# Mutational analysis of a minibinder against Hcp

The target was Hcp, the tube protein of the type VI secretion system of Gammaproteobacteria.

Target sequence: MSMYINYQGIKGEANAKGHEDWIDVLSLDWGVSRAINSTTGTRQNREATSPNISEVTFTKLTDDSTPYLFREACTQGGKEVKIHLTKTADNLENYLEYTLTDCIVSNYMVSTDGERPIETISLSFTKIELRYTPHDNTGKAVSPISQIYNISKATME

Starting 81-residue minibinder: SFRRIVRRLERIFYRLLRRILRPFHRRQRQQSFRHQRRIQENGNDPADIEAYRQAKQQHMRDHSRLMRPILRVRRILRRLL

Folding the sequences together gives this model.
Amino acid sequence: MSMYINYQGIKGEANAKGHEDWIDVLSLDWGVSRAINSTTGTRQNREATSPNISEVTFTKLTDDSTPYLFREACTQGGKEVKIHLTKTADNLENYLEYTLTDCIVSNYMVSTDGERPIETISLSFTKIELRYTPHDNTGKAVSPISQIYNISKATME
Amino acid sequence: SFRRIVRRLERIFYRLLRRILRPFHRRQRQQSFRHQRRIQENGNDPADIEAYRQAKQQHMRDHSRLMRPILRVRRILRRLL
Repeated sequence: MSMYINYQGIKGEANAKGHEDWIDVLSLDWGVSRAINSTTGTRQNREATSPNISEVTFTKLTDDSTPYLFREACTQGGKEVKIHLTKTADNLENYLEYTLTDCIVSNYMVSTDGERPIETISLSFTKIELRYTPHDNTGKAVSPISQIYNISKATME
Repeated sequence: SFRRIVRRLERIFYRLLRRILRPFHRRQRQQSFRHQRRIQENGNDPADIEAYRQAKQQHMRDHSRLMRPILRVRRILRRLL
């Protein structure tokens, strides 16, 4: 299983077929949270806040993308970022894809002890698309399912 | 061979690194959730904005503290290759 990031206009060093020049990703983390309030008394209703979507955080080794990601951390952003999670078998097919709209690098952290640095990067964004590609019992890809949440408008699209 | 064993250990190192980083990233995610909830409740209150900035600074210090011994182990593995 592998993870790759395409940051608009920025080349990484990935060599995998189908993800050439993408950024090779070591780890990825994000989530969605929503407060659900169950009222008591004469009526039982469940109230929900608008969903909160965390920043996406990932780690990578220093590569060709590093100077440009540092530049992104110091500027206003506005770039599209695609994240692909692939199967590790002989066929490198995407099973999960995220597309982040209007990204800003909100954190850029670097650690090294004289060897190739490890970088941790957080992305703020205004819209996320989640695309899942199921596979059947024979391992064949089935039609993907996509959902888009617009954070700025607080609506599904 | 010795080199093959060391390369396998290096691959294991990056696998363990991913496991170690997971709770660290989860903490950042929880801080992000708390801040967004504050904005929903209070708007852009300057005190909440400052608290979030301080939390991010602490997270950066924690990152350095976490990574220091991990990188020392990687350096040792690199010297064996």

The site comprised several Hcp strands and adjoining loops. Binder helix 1 lay along target residues Leu26 to Ser33 and Ser50 to Leu61, while helix 2 mainly faced Met109 to Thr120. All structures and binding effects described here were inferred by computation, not observed experimentally. Each candidate was made from, and compared with, the best design so far, termed the reference.

## 1. M67Q

Binder Met67, in helix 2, rested against target Ser111 and Ile118. The predicted effect of M67Q on binding was negative. Gln67 could not be placed reliably, so its contacts were unknown, but a polar amide may suit the hydrophobic Ile118 less well than methionine.

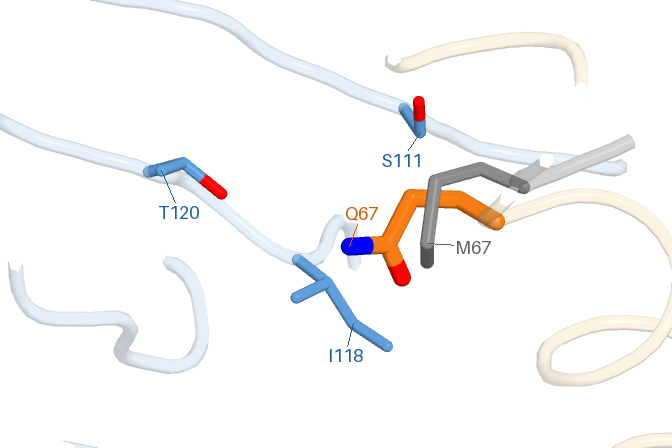
M67Q beside target Ser111, Ile118 and Thr120, with the old side chain gray, the new one orange and target residues blue. Dashes in these pictures mark polar contacts in a single prediction; the text counts only contacts that most of the models share.

## 2. R74L

Binder Arg74 touched target Glu115 and Ile118 and hydrogen-bonded to the Arg116 backbone. As a variant of the reference, R74L was a weaker predicted binder. Leucine made no persistent contact, and binder Arg78 left target Glu115 and lay near the like-charged Arg116. The penalty probably arose in part because a hydrocarbon side chain cannot supply the hydrogen bond.

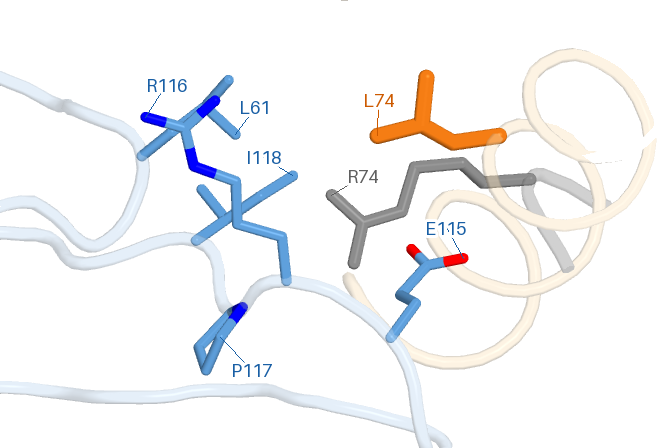
R74L beside target Glu115, Arg116 and Ile118.

## 3. Y14L/K56E/H63F

Binder Tyr14 contacted target Leu26 and Leu61, Lys56 paired with target Glu55, and His63 lay on target Met109 while hydrogen-bonding to Ser111 and Thr120. What Y14L/K56E/H63F produced in the model was essentially unaltered binding.

Leu14 kept only target Leu26, Glu56 lost the salt bridge, and Phe63 covered target Met109, Val110, Ser111 and Thr120. Broader packing may have offset the lost polar interactions. The starting design remained the reference.

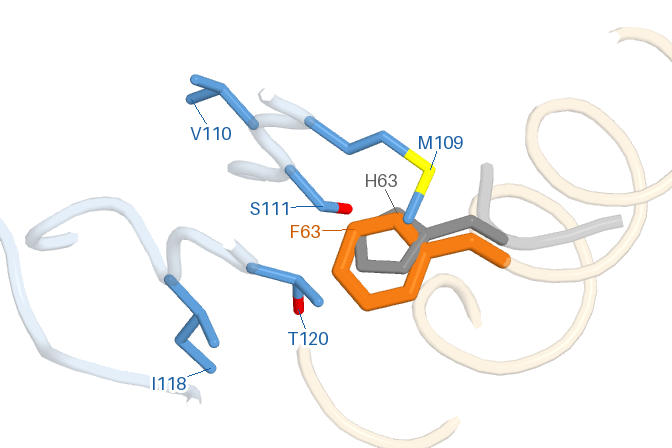
H63F beside target Met109, Val110, Ser111 and Thr120.

## 4. Q31E/R37F

In binder helix 1, Gln31 had no lasting target contact and Arg37 only grazed target Asn52. The computed effect of Q31E/R37F on binding was positive, and this candidate became the reference.

Glu31 stayed out of contact, whereas Phe37 settled against target loop residues Ser33, Arg34 and Ala35. The ring's added packing plausibly outweighed hydrogen bonds lost at binder His25 and Gln36, although neither mutation was tested alone.

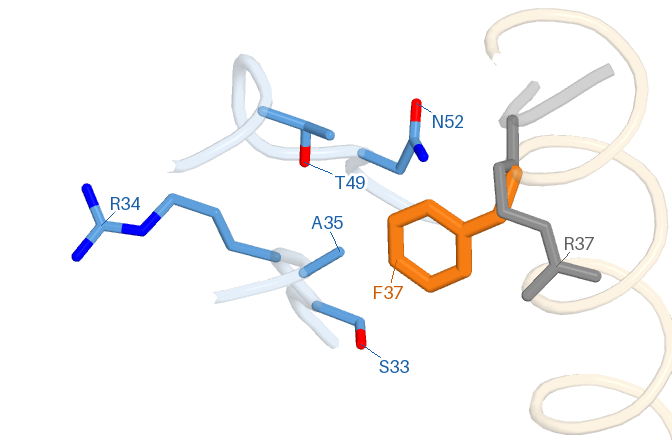
R37F beside target Ser33, Arg34, Ala35 and Asn52.

## 5. R29S/F37Y/Q40R

Binder Arg29 formed a salt bridge with target Asp29 and touched Trp30 and Ser54. Binder Phe37 covered target Ser33 to Ala35, and Gln40 hydrogen-bonded to target Asn52. Relative to the reference, R29S/F37Y/Q40R was predicted to be a far weaker binder.

Ser29 and Tyr37 scarcely reached Hcp, although Arg40 bonded to target Asn52 and the Ser50 backbone. Losing both the salt bridge and the loop packing was the likely cause.

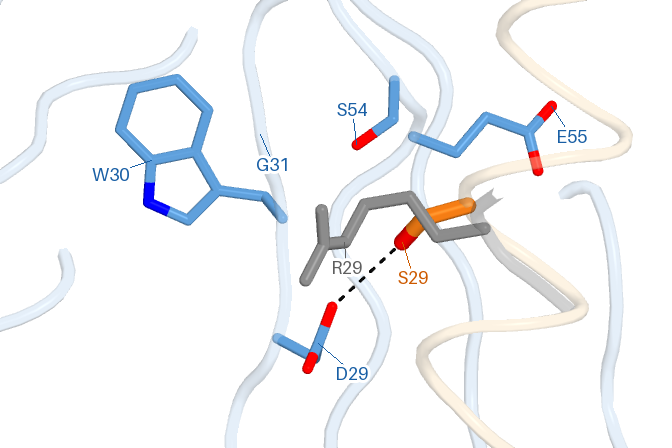
R29S beside target Asp29, Trp30 and Ser54.

## 6. L17I/F37L/R72I

Binder Leu17 and Arg72 only brushed target Ile118 and Asp113, respectively, while Phe37 lay on target Ser33 to Ala35. L17I/F37L/R72I produced much weaker modelled binding.

Ile17 and Ile72 offered little or no contact, and Leu37 left the loop, merely skimming target Asn52. Binder Arg29 also lost its packing against target Asp29. Leucine may lack the broad face that this loop favors, but the mutations' effects could not be separated.

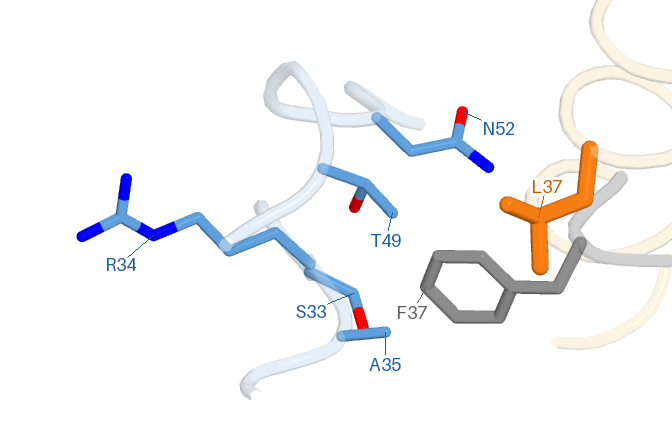
F37L beside target Ser33, Arg34, Ala35 and Asn52.

## 7. F33S

Binder Phe33 spanned target Gly31, Val32, Ser33, Asn52 and Ser54. The predicted effect of F33S was strongly negative. Serine offered only a hydrogen bond to target Asn52, and binder Gln36 and Phe37 also lost packing. The ring thus appeared both to bridge two target segments and to support its neighbours' contacts.

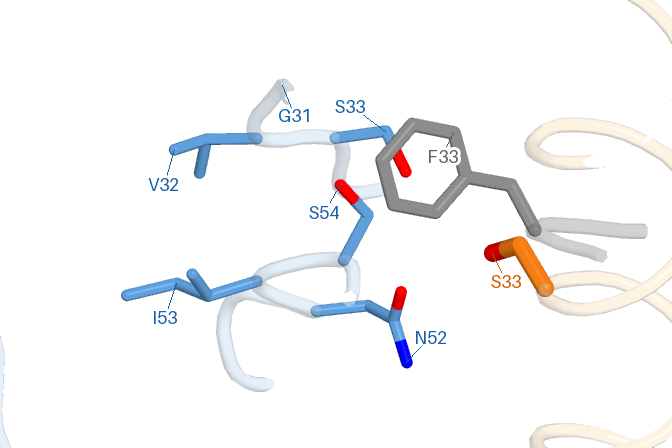
F33S beside target Gly31, Val32, Ser33, Asn52 and Ser54.

## 8. M60K

Binder Met60 lay against target Met109. As a variant of the reference, M60K was a stronger predicted binder, and it was carried forward. Lys60 still rested on Met109, as its long aliphatic stem permits, while binder Arg74 lost some packing. These contacts did not explain the gain.

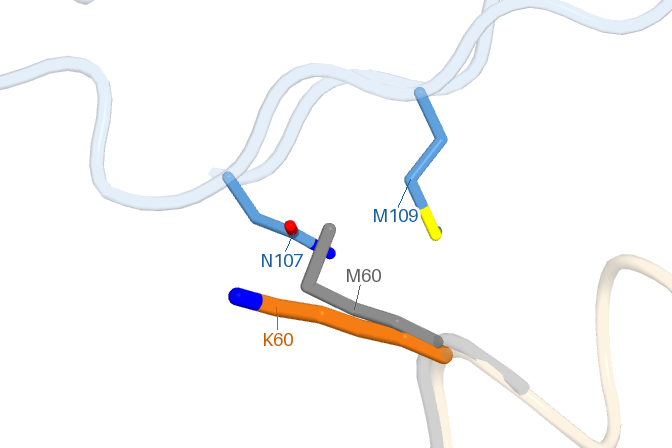
M60K beside target Asn107 and Met109.

## 9. R27A/R34A

Binder Arg27 and Arg34, both in helix 1, made no sustained contact with Hcp. What R27A/R34A produced was far weaker computed binding. Neither alanine engaged the target, and binder Arg74 regained packing on target Ile118, so the contacts left the loss unexplained. An effect on overall charge or binder conformation was possible.

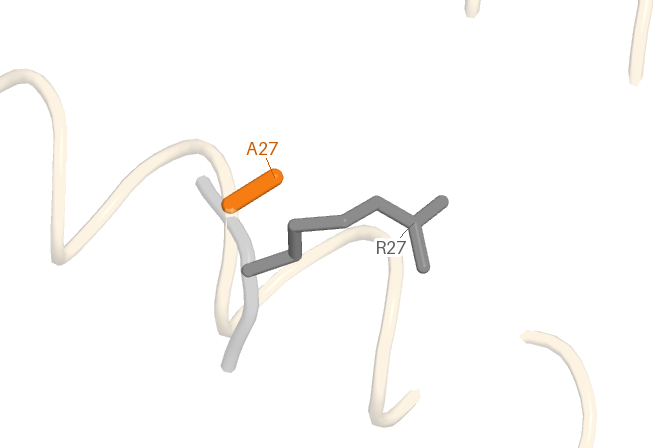
R27A, with no target residue near enough to be drawn.

## 10. P23A/H59Q/R74Q

In the reference, binder Pro23 and His59 had no stable target contacts, while Arg74 paired with target Asp113 and bonded to the Arg116 backbone. The modelled effect of P23A/H59Q/R74Q on binding was positive, and all three mutations were retained.

Gln74 gave up the salt bridge but preserved the backbone bond and rested on target Glu115. Ala23 and Gln59 stayed off the interface, though removing a proline may have steadied helix 1. No single mutation could be credited.

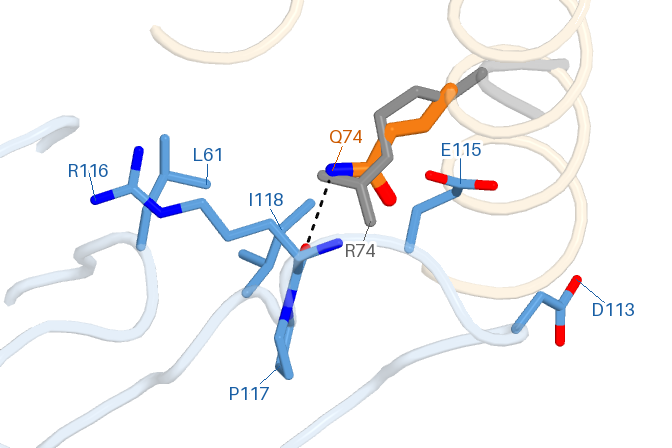
R74Q beside target Asp113, Glu115 and Arg116.

## 11. R18Y/R22K/R78N

Binder Arg18 lay on target Leu26 and hydrogen-bonded to the Val25 and Leu26 backbone. Binder Arg22 grazed target Ser27 to Asp29, and Arg78 touched target Glu115. Compared with the reference, R18Y/R22K/R78N was expected to be a weaker binder.

Tyr18 met target Ser27 without the backbone bonds, Lys22 stayed peripheral, and Asn78 added a hydrogen bond to target Glu115. Loss of the bonds from Arg18 seemed the likeliest cause.

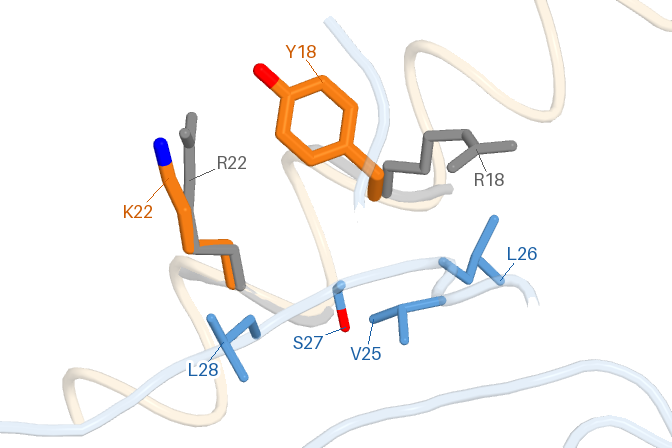
R18Y/R22K beside target Val25, Leu26, Ser27 and Leu28.

## 12. Q36L/K60P

Binder Gln36 hardly reached target Asn52, and Lys60 rested on target Met109. Q36L/K60P produced weaker predicted binding. Leu36 packed against Asn52 and Pro60 kept the Met109 contact, although binder Tyr14 lost target Leu61. Proline, which lacks a backbone amide hydrogen, may have disturbed helix 2, but a cost from Leu36 could not be excluded.

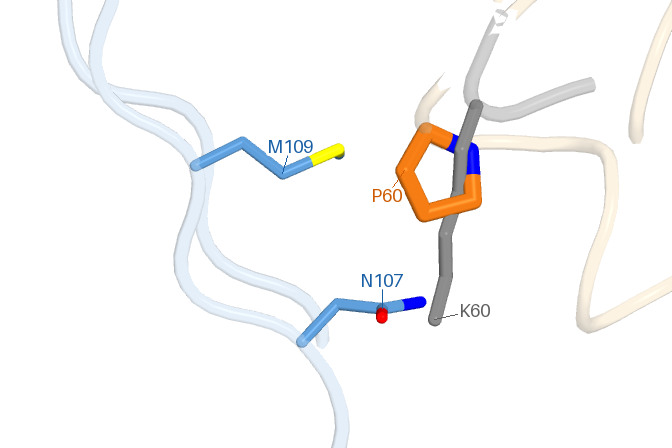
K60P beside target Asn107 and Met109.

## 13. R18L/Q36M

Binder Arg18 bonded to the target backbone at Val25 and Leu26, while Gln36 lightly touched target Asn52. The computed effect of R18L/Q36M on binding was strongly negative.

Leu18 still contacted target Leu26 and Met36 packed against target Asn52, but the backbone bonds vanished, as did contacts from binder Tyr14, Leu21 and Leu71. Hydrophobic contact at position 18 apparently could not replace arginine's hydrogen bonds, though that mutation was not isolated.

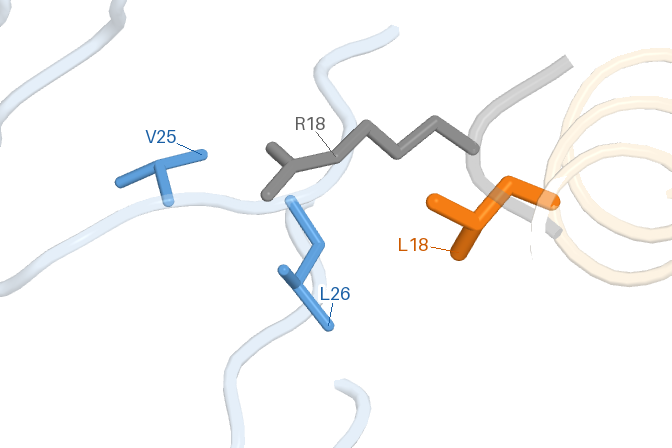
R18L beside target Val25 and Leu26.

## 14. Q74Y

Binder Gln74 touched target Glu115 and bonded to the Arg116 backbone. As a variant of the reference, Q74Y was a weaker binder in the model. Tyrosine kept the packing but not the bond, and a new salt bridge from binder Arg75 to target Asp113 did not compensate. As with R74L, the result suggested that this backbone bond mattered.

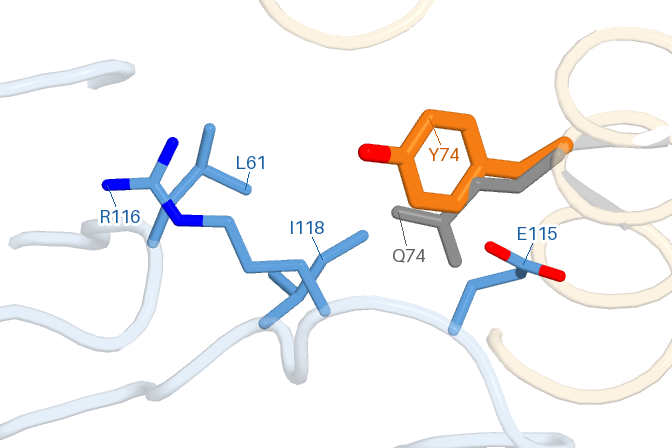
Q74Y beside target Glu115, Arg116 and Ile118.

## 15. R29M

Binder Arg29 lay across target Asp29, Trp30, Gly31 and Ser54, forming a salt bridge with the aspartate. What R29M produced was much weaker predicted binding. Methionine preserved all these contacts except those with Asp29. This single mutation therefore pointed to the charge pairing as arginine's key contribution.

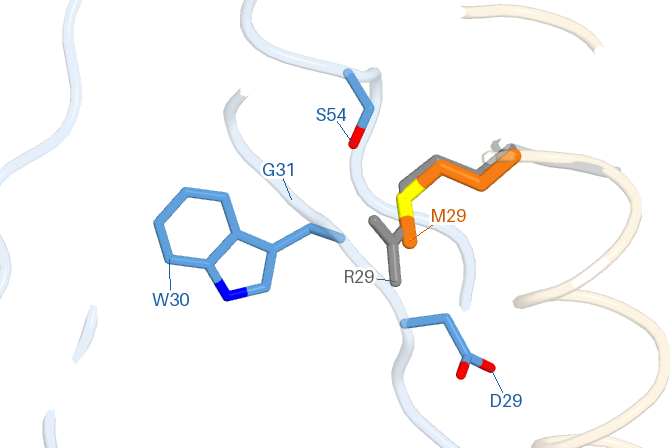
R29M beside target Asp29, Trp30, Gly31 and Ser54.

## 16. R18Q/L21P/F33Q

Binder Arg18 held the target backbone at Val25 and Leu26, Leu21 touched target Thr59, and Phe33 covered the patch around target Gly31 and Asn52. The predicted effect of R18Q/L21P/F33Q on binding was severely negative.

Gln18 shifted to bond with target Thr59, Pro21 lost contact, and Gln33 bonded to target Gly31 and Asn52. The new polar interactions presumably could not repay the loss of aromatic packing and of arginine's backbone bonds, or the strain of a proline in helix 1.

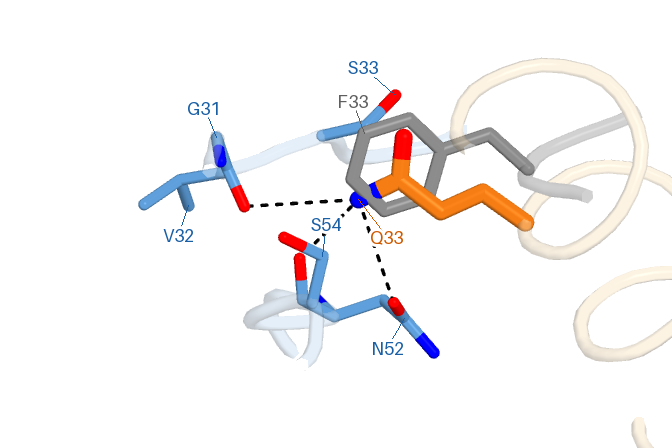
F33Q beside target Gly31, Val32, Ser33, Asn52 and Ser54.

## 17. R78H

Binder Arg78, near the end of helix 2, leaned on target Glu115. R78H was predicted to be about as effective a binder as the reference and was not adopted. Histidine kept the contact and added a hydrogen bond to Glu115, which may be worth little where water can compete.

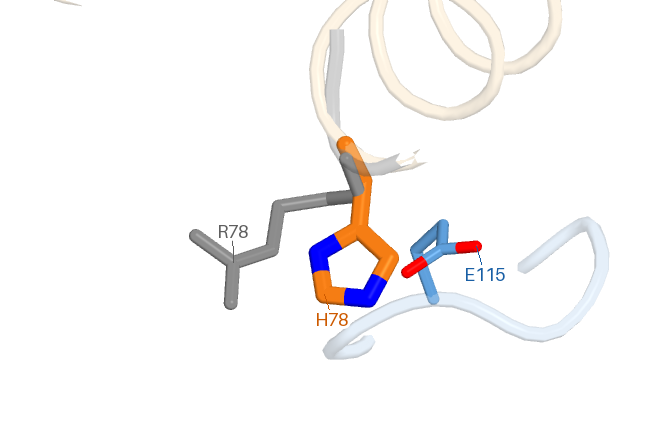
R78H beside target Glu115.

## 18. Q40R/L71F

Binder Gln40 hydrogen-bonded to target Asn52, and Leu71 sat against target Ser111, Thr112 and Asp113. Q40R/L71F produced far weaker computed binding.

Arg40 kept the bond and Phe71 additionally reached target Pro117 and Ile118, but binder Gln74 lost its bond to the target Arg116 backbone. The larger ring may have displaced helix 2 from that loop. Q40R could also have contributed, since both candidates carrying it fared poorly.

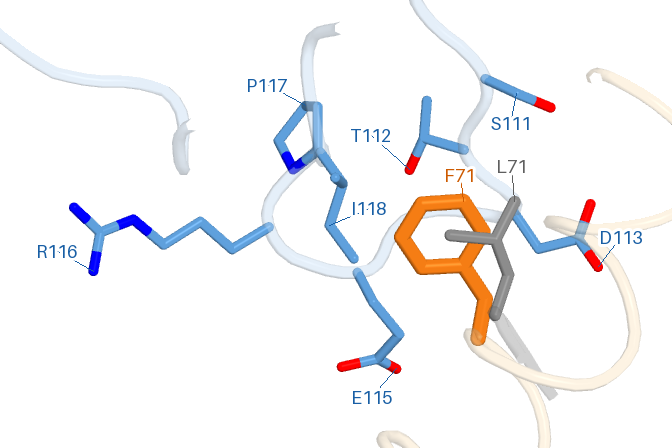
L71F beside target Ser111, Thr112, Asp113, Pro117 and Ile118.

## The final design and the preferences of Hcp

The best design overall was candidate 10, carrying P23A/Q31E/R37F/H59Q/M60K/R74Q. Its predicted binding was far better than that of the starting design, and its interface was modelled with confidence.

Final sequence: SFRRIVRRLERIFYRLLRRILRAFHRRQRQESFRHQFRIQENGNDPADIEAYRQAKQQQKRDHSRLMRPILRVQRILRRLL

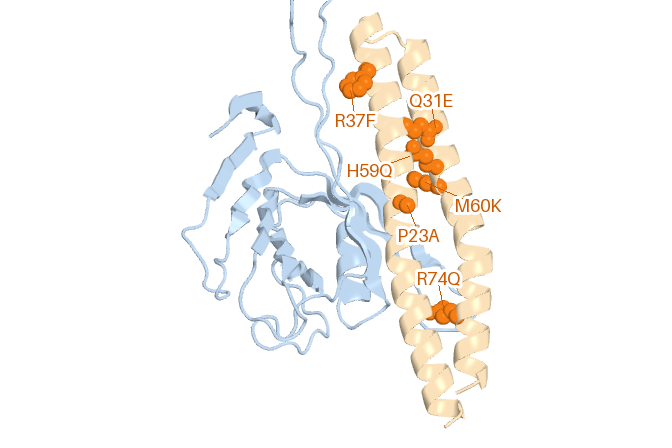
The final complex, with Hcp pale blue, the binder pale orange and side chains that differ from the start as orange spheres.

On helix 1, the predictions most clearly favored arginine at position 29, paired with target Asp29, and phenylalanine at 33, spread over the loops around target Gly31 and Asn52. Combined mutations also supported phenylalanine at 37 and arginine at 18, the latter bonded to the target backbone. On helix 2, they favored lysine at 60 against target Met109, methionine at 67 against target Ile118, and a side chain at 74, such as glutamine, able to bond to the target Arg116 backbone. Binder Gln40 and Leu71 had more tentative support, while positions 14, 56, 63 and 78 appeared tolerant.

The predictions argued against trading the position 29 salt bridge or the backbone bonds for packing alone, and against replacing Phe33 with a polar residue. With less certainty, they also disfavored introducing helical prolines and stripping away binder Arg27 and Arg34 merely because they lacked target contacts.